# Editing a minibinder against ribosomal protein bS6

Our starting design is a helical minibinder of 76 residues, set against the strands and neighbouring loops of small ribosomal subunit protein bS6 from Clostridia.

Target sequence: MRKYECLYIIDAELEEDAIQAEVDKYAQLLEKHECEEVSIDAWGKRRLAYEIRKKREGYYVLMEYNGPADFVSELERLMGIDEKVMKYLVTKKEK

Starting binder sequence: SFEEALRNAASDLLSLFKKLGYDASELANAMRESFKRGLKPSEAYDKVVELLPDSEELMDALEKFVIAYRRARDAQ

The predicted pose of the binder on its target:
Amino acid sequence: MRKYECLYIIDAELEEDAIQAEVDKYAQLLEKHECEEVSIDAWGKRRLAYEIRKKREGYYVLMEYNGPADFVSELERLMGIDEKVMKYLVTKKEK
Amino acid sequence: SFEEALRNAASDLLSLFKKLGYDASELANAMRESFKRGLKPSEAYDKVVELLPDSEELMDALEKFVIAYRRARDAQ
Repeated sequence: MRKYECLYIIDAELEEDAIQAEVDKYAQLLEKHECEEVSIDAWGKRRLAYEIRKKREGYYVLMEYNGPADFVSELERLMGIDEKVMKYLVTKKEK
Repeated sequence: SFEEALRNAASDLLSLFKKLGYDASELANAMRESFKRGLKPSEAYDKVVELLPDSEELMDALEKFVIAYRRARDAQ
């Protein structure tokens, strides 16, 4: 079990309900994979530092969690194939 | 230390910004003042992103900066 931070960006052109569903999807994913001390900080819509898929805004979410190291690959895989996720970064938090 | 990691992430962002041909004094001040004032990571992001040109490399550096920023804030 190690501490991780995941910053991910949801397509801001989605309807509010669809954005919330994405936030809930990954929160539930963490729960299913025995992740603990889960903190979800939804920053909301804000300017991208560069255009992604011809879009200039994204909905930013910063998750922090304590979880198994082998889950990181699965999280990255799921976010990578999710068309509603524009970008993601998972980092291990050093103690 | 988390503070050292924050300084390194800030330095990386500043170095890339300078390499792209920009004067980094305003950017350096924005990062320093954000931390000094205790801004939330999302607020620090907003202050910095408005100063950046359109660049994937700068976006990557900014994301690493805000993660380091959050870690340093939480350690205080």

The binder's third helix lies against target Trp43, Arg46 and Tyr60, and the following loop passes target Ala49 and Tyr50. Its fourth helix crosses the strands, forming salt bridges with target Lys87, Glu64 and Glu5, while its first helix reaches target Glu94.

All structures and binding effects here are computed, not measured, and may be mistaken. Each step edits the binder and is compared with the baseline, the best design up to that point.

## Step 1: Val66→Ala

Problem: Val66, in the fourth helix, rests against target Trp43. Does Val66→Ala make the binder–target association less stable?

Solution: Yes, association is predicted to become less stable, so we keep the baseline. Alanine still reaches Trp43, but probably covers less of its ring than branched valine does.

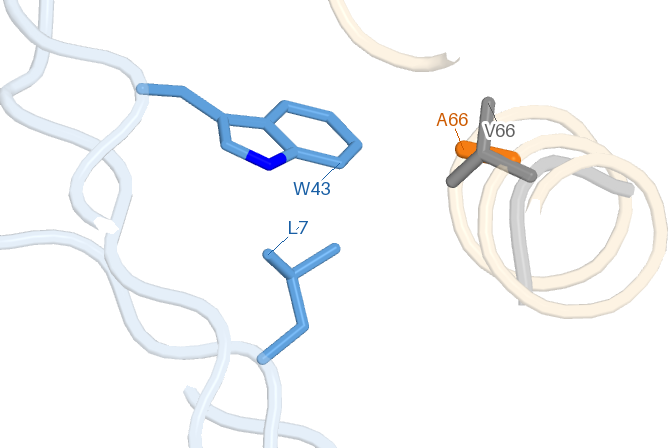
Val66→Ala near target Leu7 and Trp43, with the old side chain gray, the new one orange and target residues blue. Throughout, dashed lines are the polar contacts of just the one model drawn; the text follows the consensus of the predictions, so the two can differ.

## Step 2: Ser42→Pro

Problem: Ser42, early in the third helix, also touches target Trp43. What's the likely effect of Ser42→Pro?

Solution: Likely a large gain in predicted binding, and this becomes the baseline. Proline touches target Trp43 and Arg46. Binder Tyr45 loses contact with Trp43, and binder Asp74 no longer sits near the like-charged target Glu64. A small nonpolar side chain may suit the tryptophan better than serine's hydroxyl does.

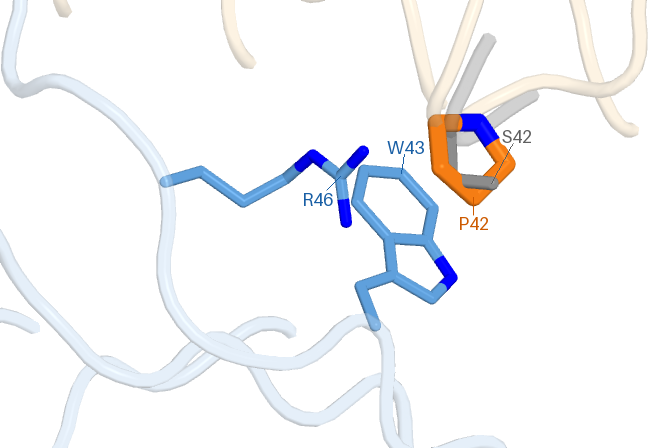
Ser42→Pro beside target Trp43 and Arg46.

## Step 3: Phe2→Tyr, Pro42→Ser and Asp54→Pro

Problem: Phe2, in the first helix, grazes target Glu94, and Pro42 touches target Trp43 and Arg46. In the loop, Asp54 lies against target Tyr50 and forms a salt bridge with target Arg56. Do Phe2→Tyr, Pro42→Ser and Asp54→Pro together cost us anything in binding?

Solution: Yes, much predicted binding is lost, and the baseline stands. Tyr2 finds no lasting partner, Ser42 reverses the shifts of step 2, and Pro54 only brushes target Ala49 and Tyr50. Restoring serine and removing the salt bridge may both hurt, but this step cannot separate the edits.

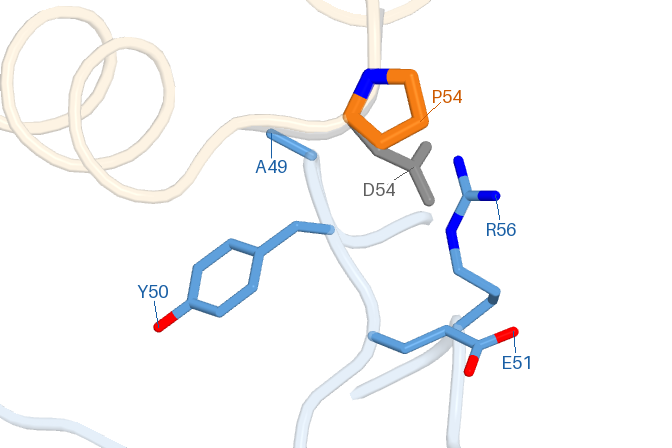
Asp54→Pro among target Ala49, Tyr50, Glu51 and Arg56.

## Step 4: Pro41→Asp, Met59→Phe and Asp60→Phe

Problem: Pro41, in the third helix, touches target Trp43. In the fourth, Met59 meets target Ala49, Tyr50, Ile52 and Lys87, and Asp60 pairs with that lysine. In short, what is the expected effect of Pro41→Asp, Met59→Phe and Asp60→Phe?

Solution: They are expected to diminish binding greatly, so we discard them. The binder cannot be placed reliably, leaving no contacts to read. Charge beside the tryptophan, crowding by the new rings or the loss of a salt bridge could each contribute.

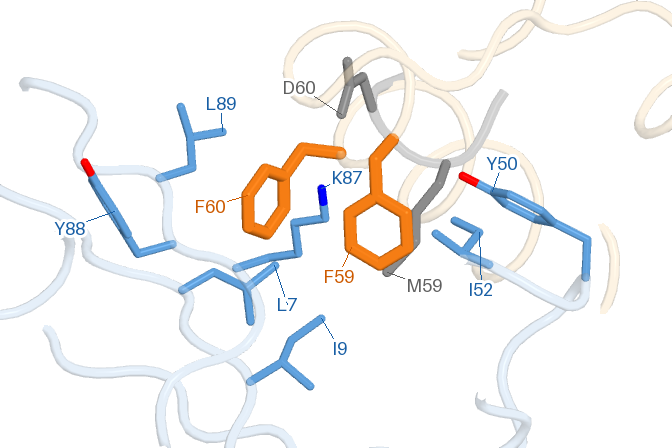
Met59→Phe and Asp60→Phe near target Tyr50, Ile52, Lys87 and Leu89.

## Step 5: Met59→Gly

Problem: Met59 reaches across target Ala49, Tyr50, Ile52 and Lys87. What happens to binding when the binder carries Met59→Gly?

Solution: Binding is predicted to improve, giving a new baseline. Glycine only skims target Ala49 and Lys87, and the backbone hydrogen bond from binder Ser55 to target Ala49 disappears. These losses do not explain a gain; perhaps a bulky side chain here hinders the helix from settling.

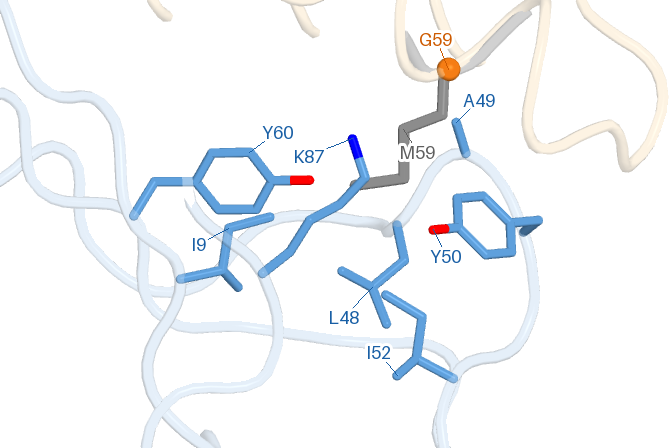
Met59→Gly near target Ala49, Tyr50, Ile52 and Lys87.

## Step 6: Phe2→Tyr, Ala5→Val and Glu50→Pro

Problem: Phe2 lightly touches target Lys93 and Glu94, nearby Ala5 has no regular partner, and Glu50, in the third helix, grazes target Arg47. Do Phe2→Tyr, Ala5→Val and Glu50→Pro make the association less stable?

Solution: Yes, the modelled association is less stable, and the baseline stays. Tyr2 brushes only Lys93, Val5 remains unengaged, and Pro50 still grazes Arg47. Such small shifts explain little. Proline may disturb the helix, though no edit is isolated.

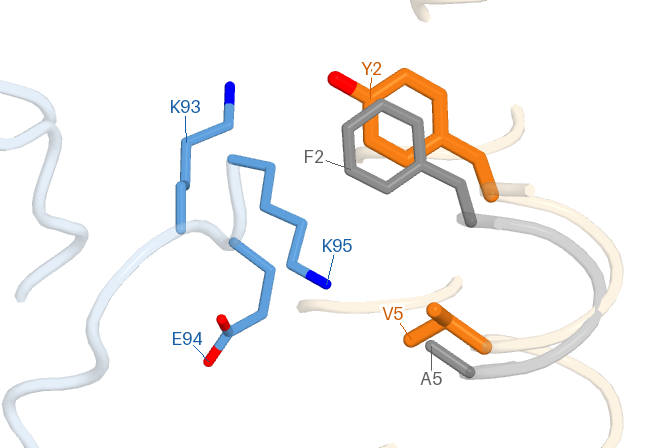
Phe2→Tyr and Ala5→Val near target Lys93, Glu94 and Lys95.

## Step 7: Tyr45→Gly

Problem: Tyr45, in the third helix, lies against target Arg46 and Tyr60, and hydrogen-bonds to that tyrosine and the backbone of target Arg47. What's the likely effect of Tyr45→Gly?

Solution: Likely a large loss in predicted binding, so tyrosine stays. No dependable arrangement of the complex emerges. Tyrosine plausibly anchors the binder by combining a broad ring with a hydrogen-bonding hydroxyl, and glycine offers neither.

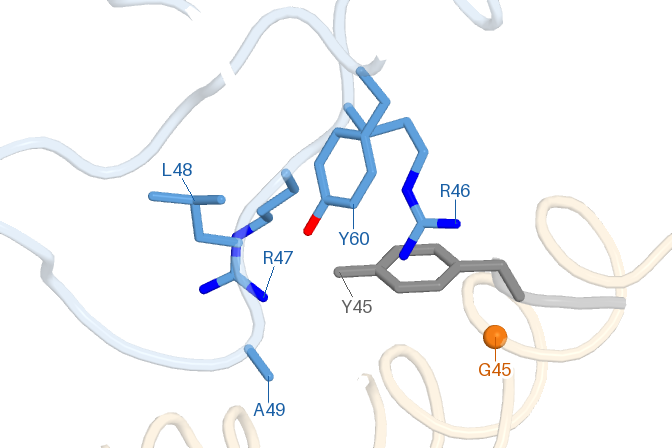
Tyr45→Gly beside target Arg46, Arg47 and Tyr60.

## Step 8: Tyr45→Val, Val49→Trp and Glu63→Asp

Problem: Tyr45 holds the contacts just described, and Val49, a turn further on, touches target Arg47 and Ala49. Glu63, in the fourth helix, meets target Leu7 and forms a salt bridge with target Lys87. Do Tyr45→Val, Val49→Trp and Glu63→Asp cost us any binding?

Solution: Yes, the predicted loss is large, and we keep the baseline. The binder's placement is again uncertain. Step 7 suggests that losing tyrosine could suffice, though tryptophan's bulk may also interfere.

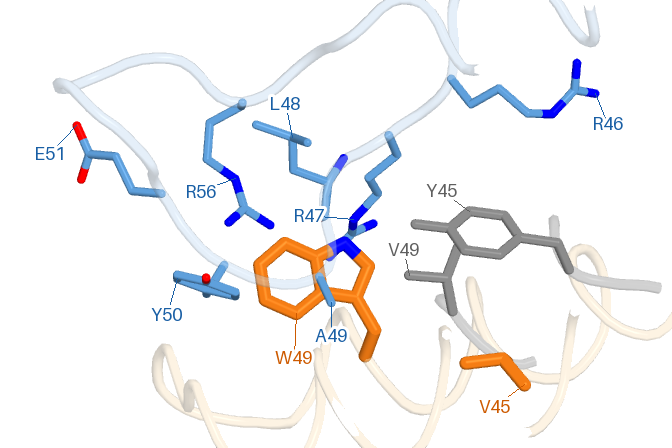
Val49→Trp and Tyr45→Val, laid onto the baseline's pose, near target Arg46, Arg47, Ala49 and Tyr50.

## Step 9: Ala5→Val, Asn8→Arg and Arg71→Asn

Problem: Ala5 and Asn8, in the first helix, make no lasting target contact. Arg71, in the fourth, forms a salt bridge with target Glu5, touches target Lys93, and hydrogen-bonds to target Thr91 and the backbone of target Lys92. Briefly, what should we expect from Ala5→Val, Asn8→Arg and Arg71→Asn?

Solution: They are expected to enhance binding, and all three enter the baseline. Val5 now meets target Glu94, while Arg8 stays unengaged. Asn71 hydrogen-bonds to Glu5 and still touches Lys93, and binder Ile67 gains contact with Glu5. Closer packing or less positive charge beside Lys93 may help, but no single edit can take the credit.

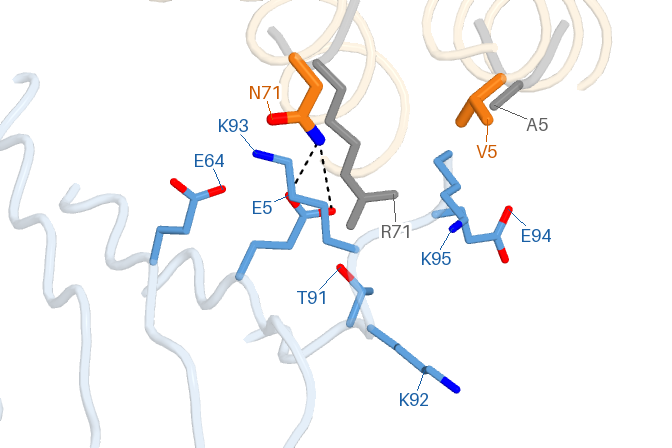
Arg71→Asn and Ala5→Val near target Glu5, Thr91, Lys93 and Glu94.

## Step 10: Val49→Phe

Problem: Val49 sits against target Arg47 and Ala49. What happens to binding with Val49→Phe?

Solution: Predicted binding deteriorates sharply, so valine stays. Phenylalanine also reaches target Leu48, and binder Ser55 regains its backbone hydrogen bond. However, binder Pro42 leaves target Arg46 and binder Asp54 comes away from target Tyr50. The ring probably needs more room than this site offers, displacing its neighbours.

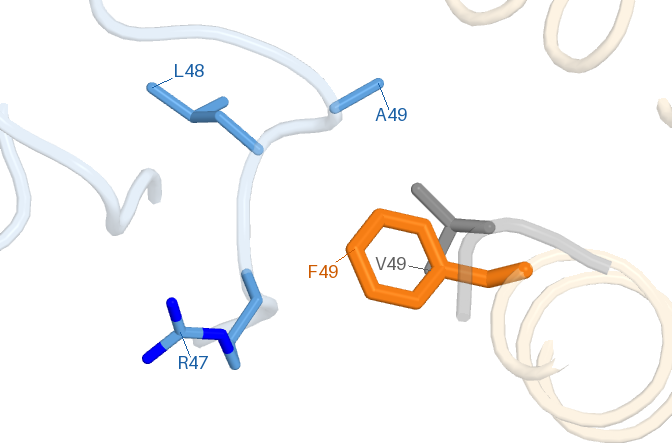
Val49→Phe against target Arg47, Leu48 and Ala49.

## Step 11: Glu4→Arg

Problem: Glu4, in the first helix, has no regular target partner. Does Glu4→Arg make the association less stable?

Solution: No, predicted stability is about the same, and the baseline is unchanged. Arginine finds no partner either, presumably explaining why reversing the charge matters so little.

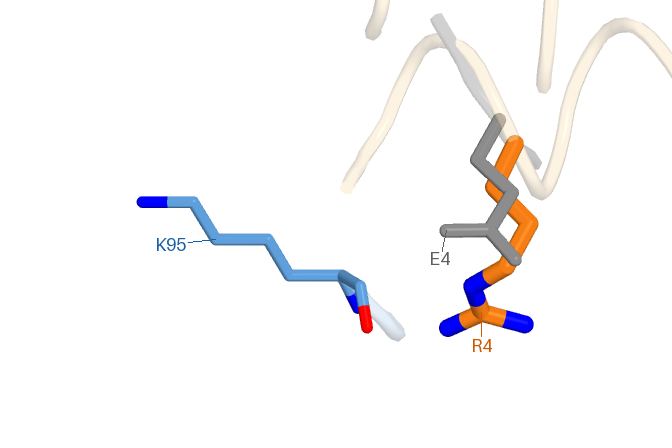
Glu4→Arg with target Lys95.

## Step 12: Glu56→Asp

Problem: Glu56, at the start of the fourth helix, lies against target Tyr50. What's the likely effect of Glu56→Asp?

Solution: Likely a loss in predicted binding, so glutamate stays. Aspartate retains both the charge and the contact, leaving the cause unclear. Its shorter chain may cover the ring less well.

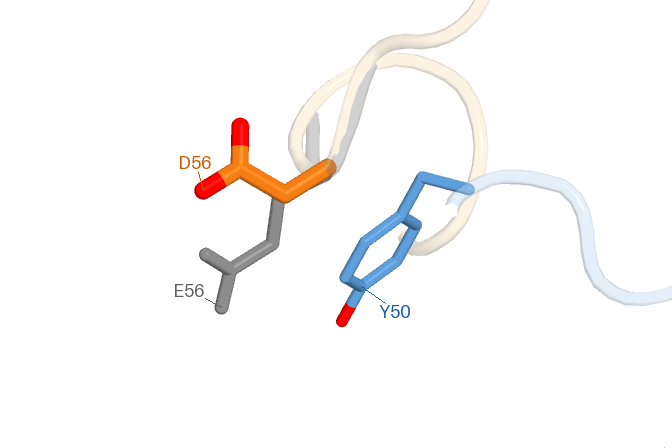
Glu56→Asp beside target Tyr50.

## Step 13: Asp54→Pro

Problem: Asp54 touches target Tyr50 and pairs with target Arg56. Does Asp54→Pro on its own cost us anything?

Solution: Yes, computed binding falls steeply, and we retain aspartate. Proline merely brushes target Ala49 and Tyr50. Binder Ser55 recovers its hydrogen bond and binder Ile67 reaches target Leu7, but binder Phe2 and Asn71 lose target Lys93, and binder Pro42 loses target Arg46. Removing the salt bridge and constraining the loop probably shift the whole binder, which may also account for part of step 3.

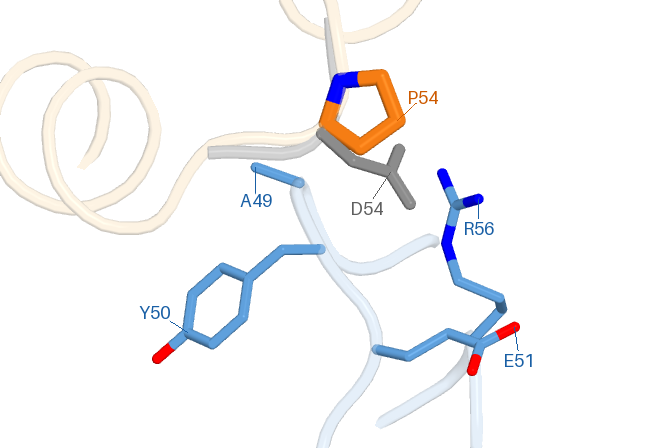
Asp54→Pro near target Ala49, Tyr50, Glu51 and Arg56.

## Step 14: Pro42→Ala

Problem: Pro42 touches target Trp43 and Arg46. What is the expected effect of Pro42→Ala?

Solution: It is expected to have little effect, and proline stays. Alanine touches only Trp43, so the Arg46 contact looks dispensable. Step 2's gain may owe more to replacing polar serine than to anything unique to proline.

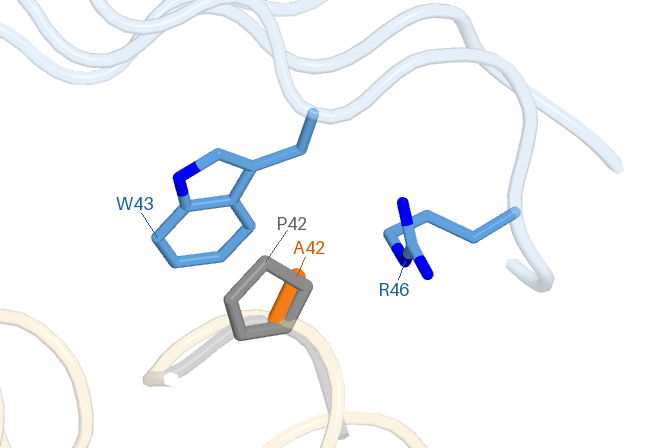
Pro42→Ala beside target Trp43 and Arg46.

## Step 15: Arg8→Lys

Problem: Arg8 makes no lasting contact with the target. What happens to binding with Arg8→Lys?

Solution: Predicted binding stays roughly level, so the baseline remains. Lysine is equally unengaged and keeps the positive charge, so the target probably sees little difference.

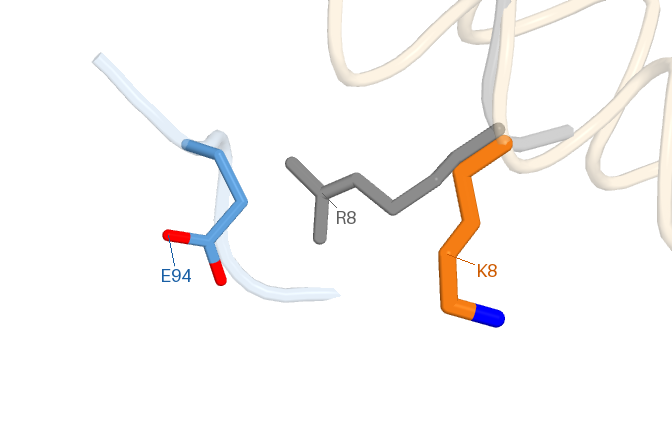
Arg8→Lys with target Glu94.

## Step 16: Glu63→Asp

Problem: Glu63 lies against target Leu7 and Lys87, forming a salt bridge with the lysine. Does Glu63→Asp alone make the association less stable?

Solution: No, modelled stability is about the same, and we keep glutamate. Aspartate preserves the Leu7 contact and the salt bridge, though it rests less against the lysine and binder Asp54 slips off target Tyr50. Either acid apparently serves, making this edit an unlikely cause of step 8's loss.

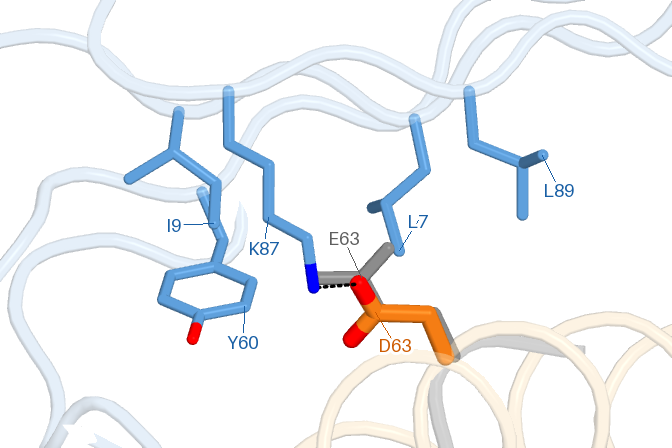
Glu63→Asp near target Leu7, Tyr60 and Lys87.

## The resulting design

The best design is the baseline from step 9, carrying Ala5→Val, Asn8→Arg, Ser42→Pro, Met59→Gly and Arg71→Asn. It is predicted to bind far better than the start, with a confidently modelled interface.

Final binder sequence: SFEEVLRRAASDLLSLFKKLGYDASELANAMRESFKRGLKPPEAYDKVVELLPDSEELGDALEKFVIAYRNARDAQ

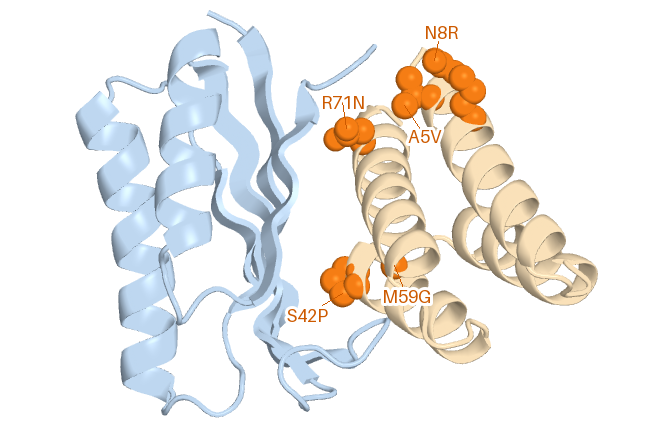
The whole final complex, with the target pale blue, the binder pale orange and side chains that differ from the start as orange spheres.

## What this target wants

The predictions favor tyrosine at binder position 45, hydrogen-bonded to target Tyr60 and the Arg47 backbone, and aspartate at binder position 54, paired with target Arg56. Around target Trp43 they favor nonpolar binder side chains: proline or alanine at 42, and valine over alanine at 66.

Elsewhere on the binder, they prefer compact valine at 49, glutamate at 56 against target Tyr50, and glycine over methionine at 59. Either acid at 63 pairs with target Lys87. Val5, Arg8 and Asn71 are supported only as a group.

The predictions advise against removing binder Tyr45, putting proline at 54, restoring serine at 42 or placing a large ring at 49. Extra contacts alone are a poor guide here, since a side chain that touches more of the target can still lower predicted binding.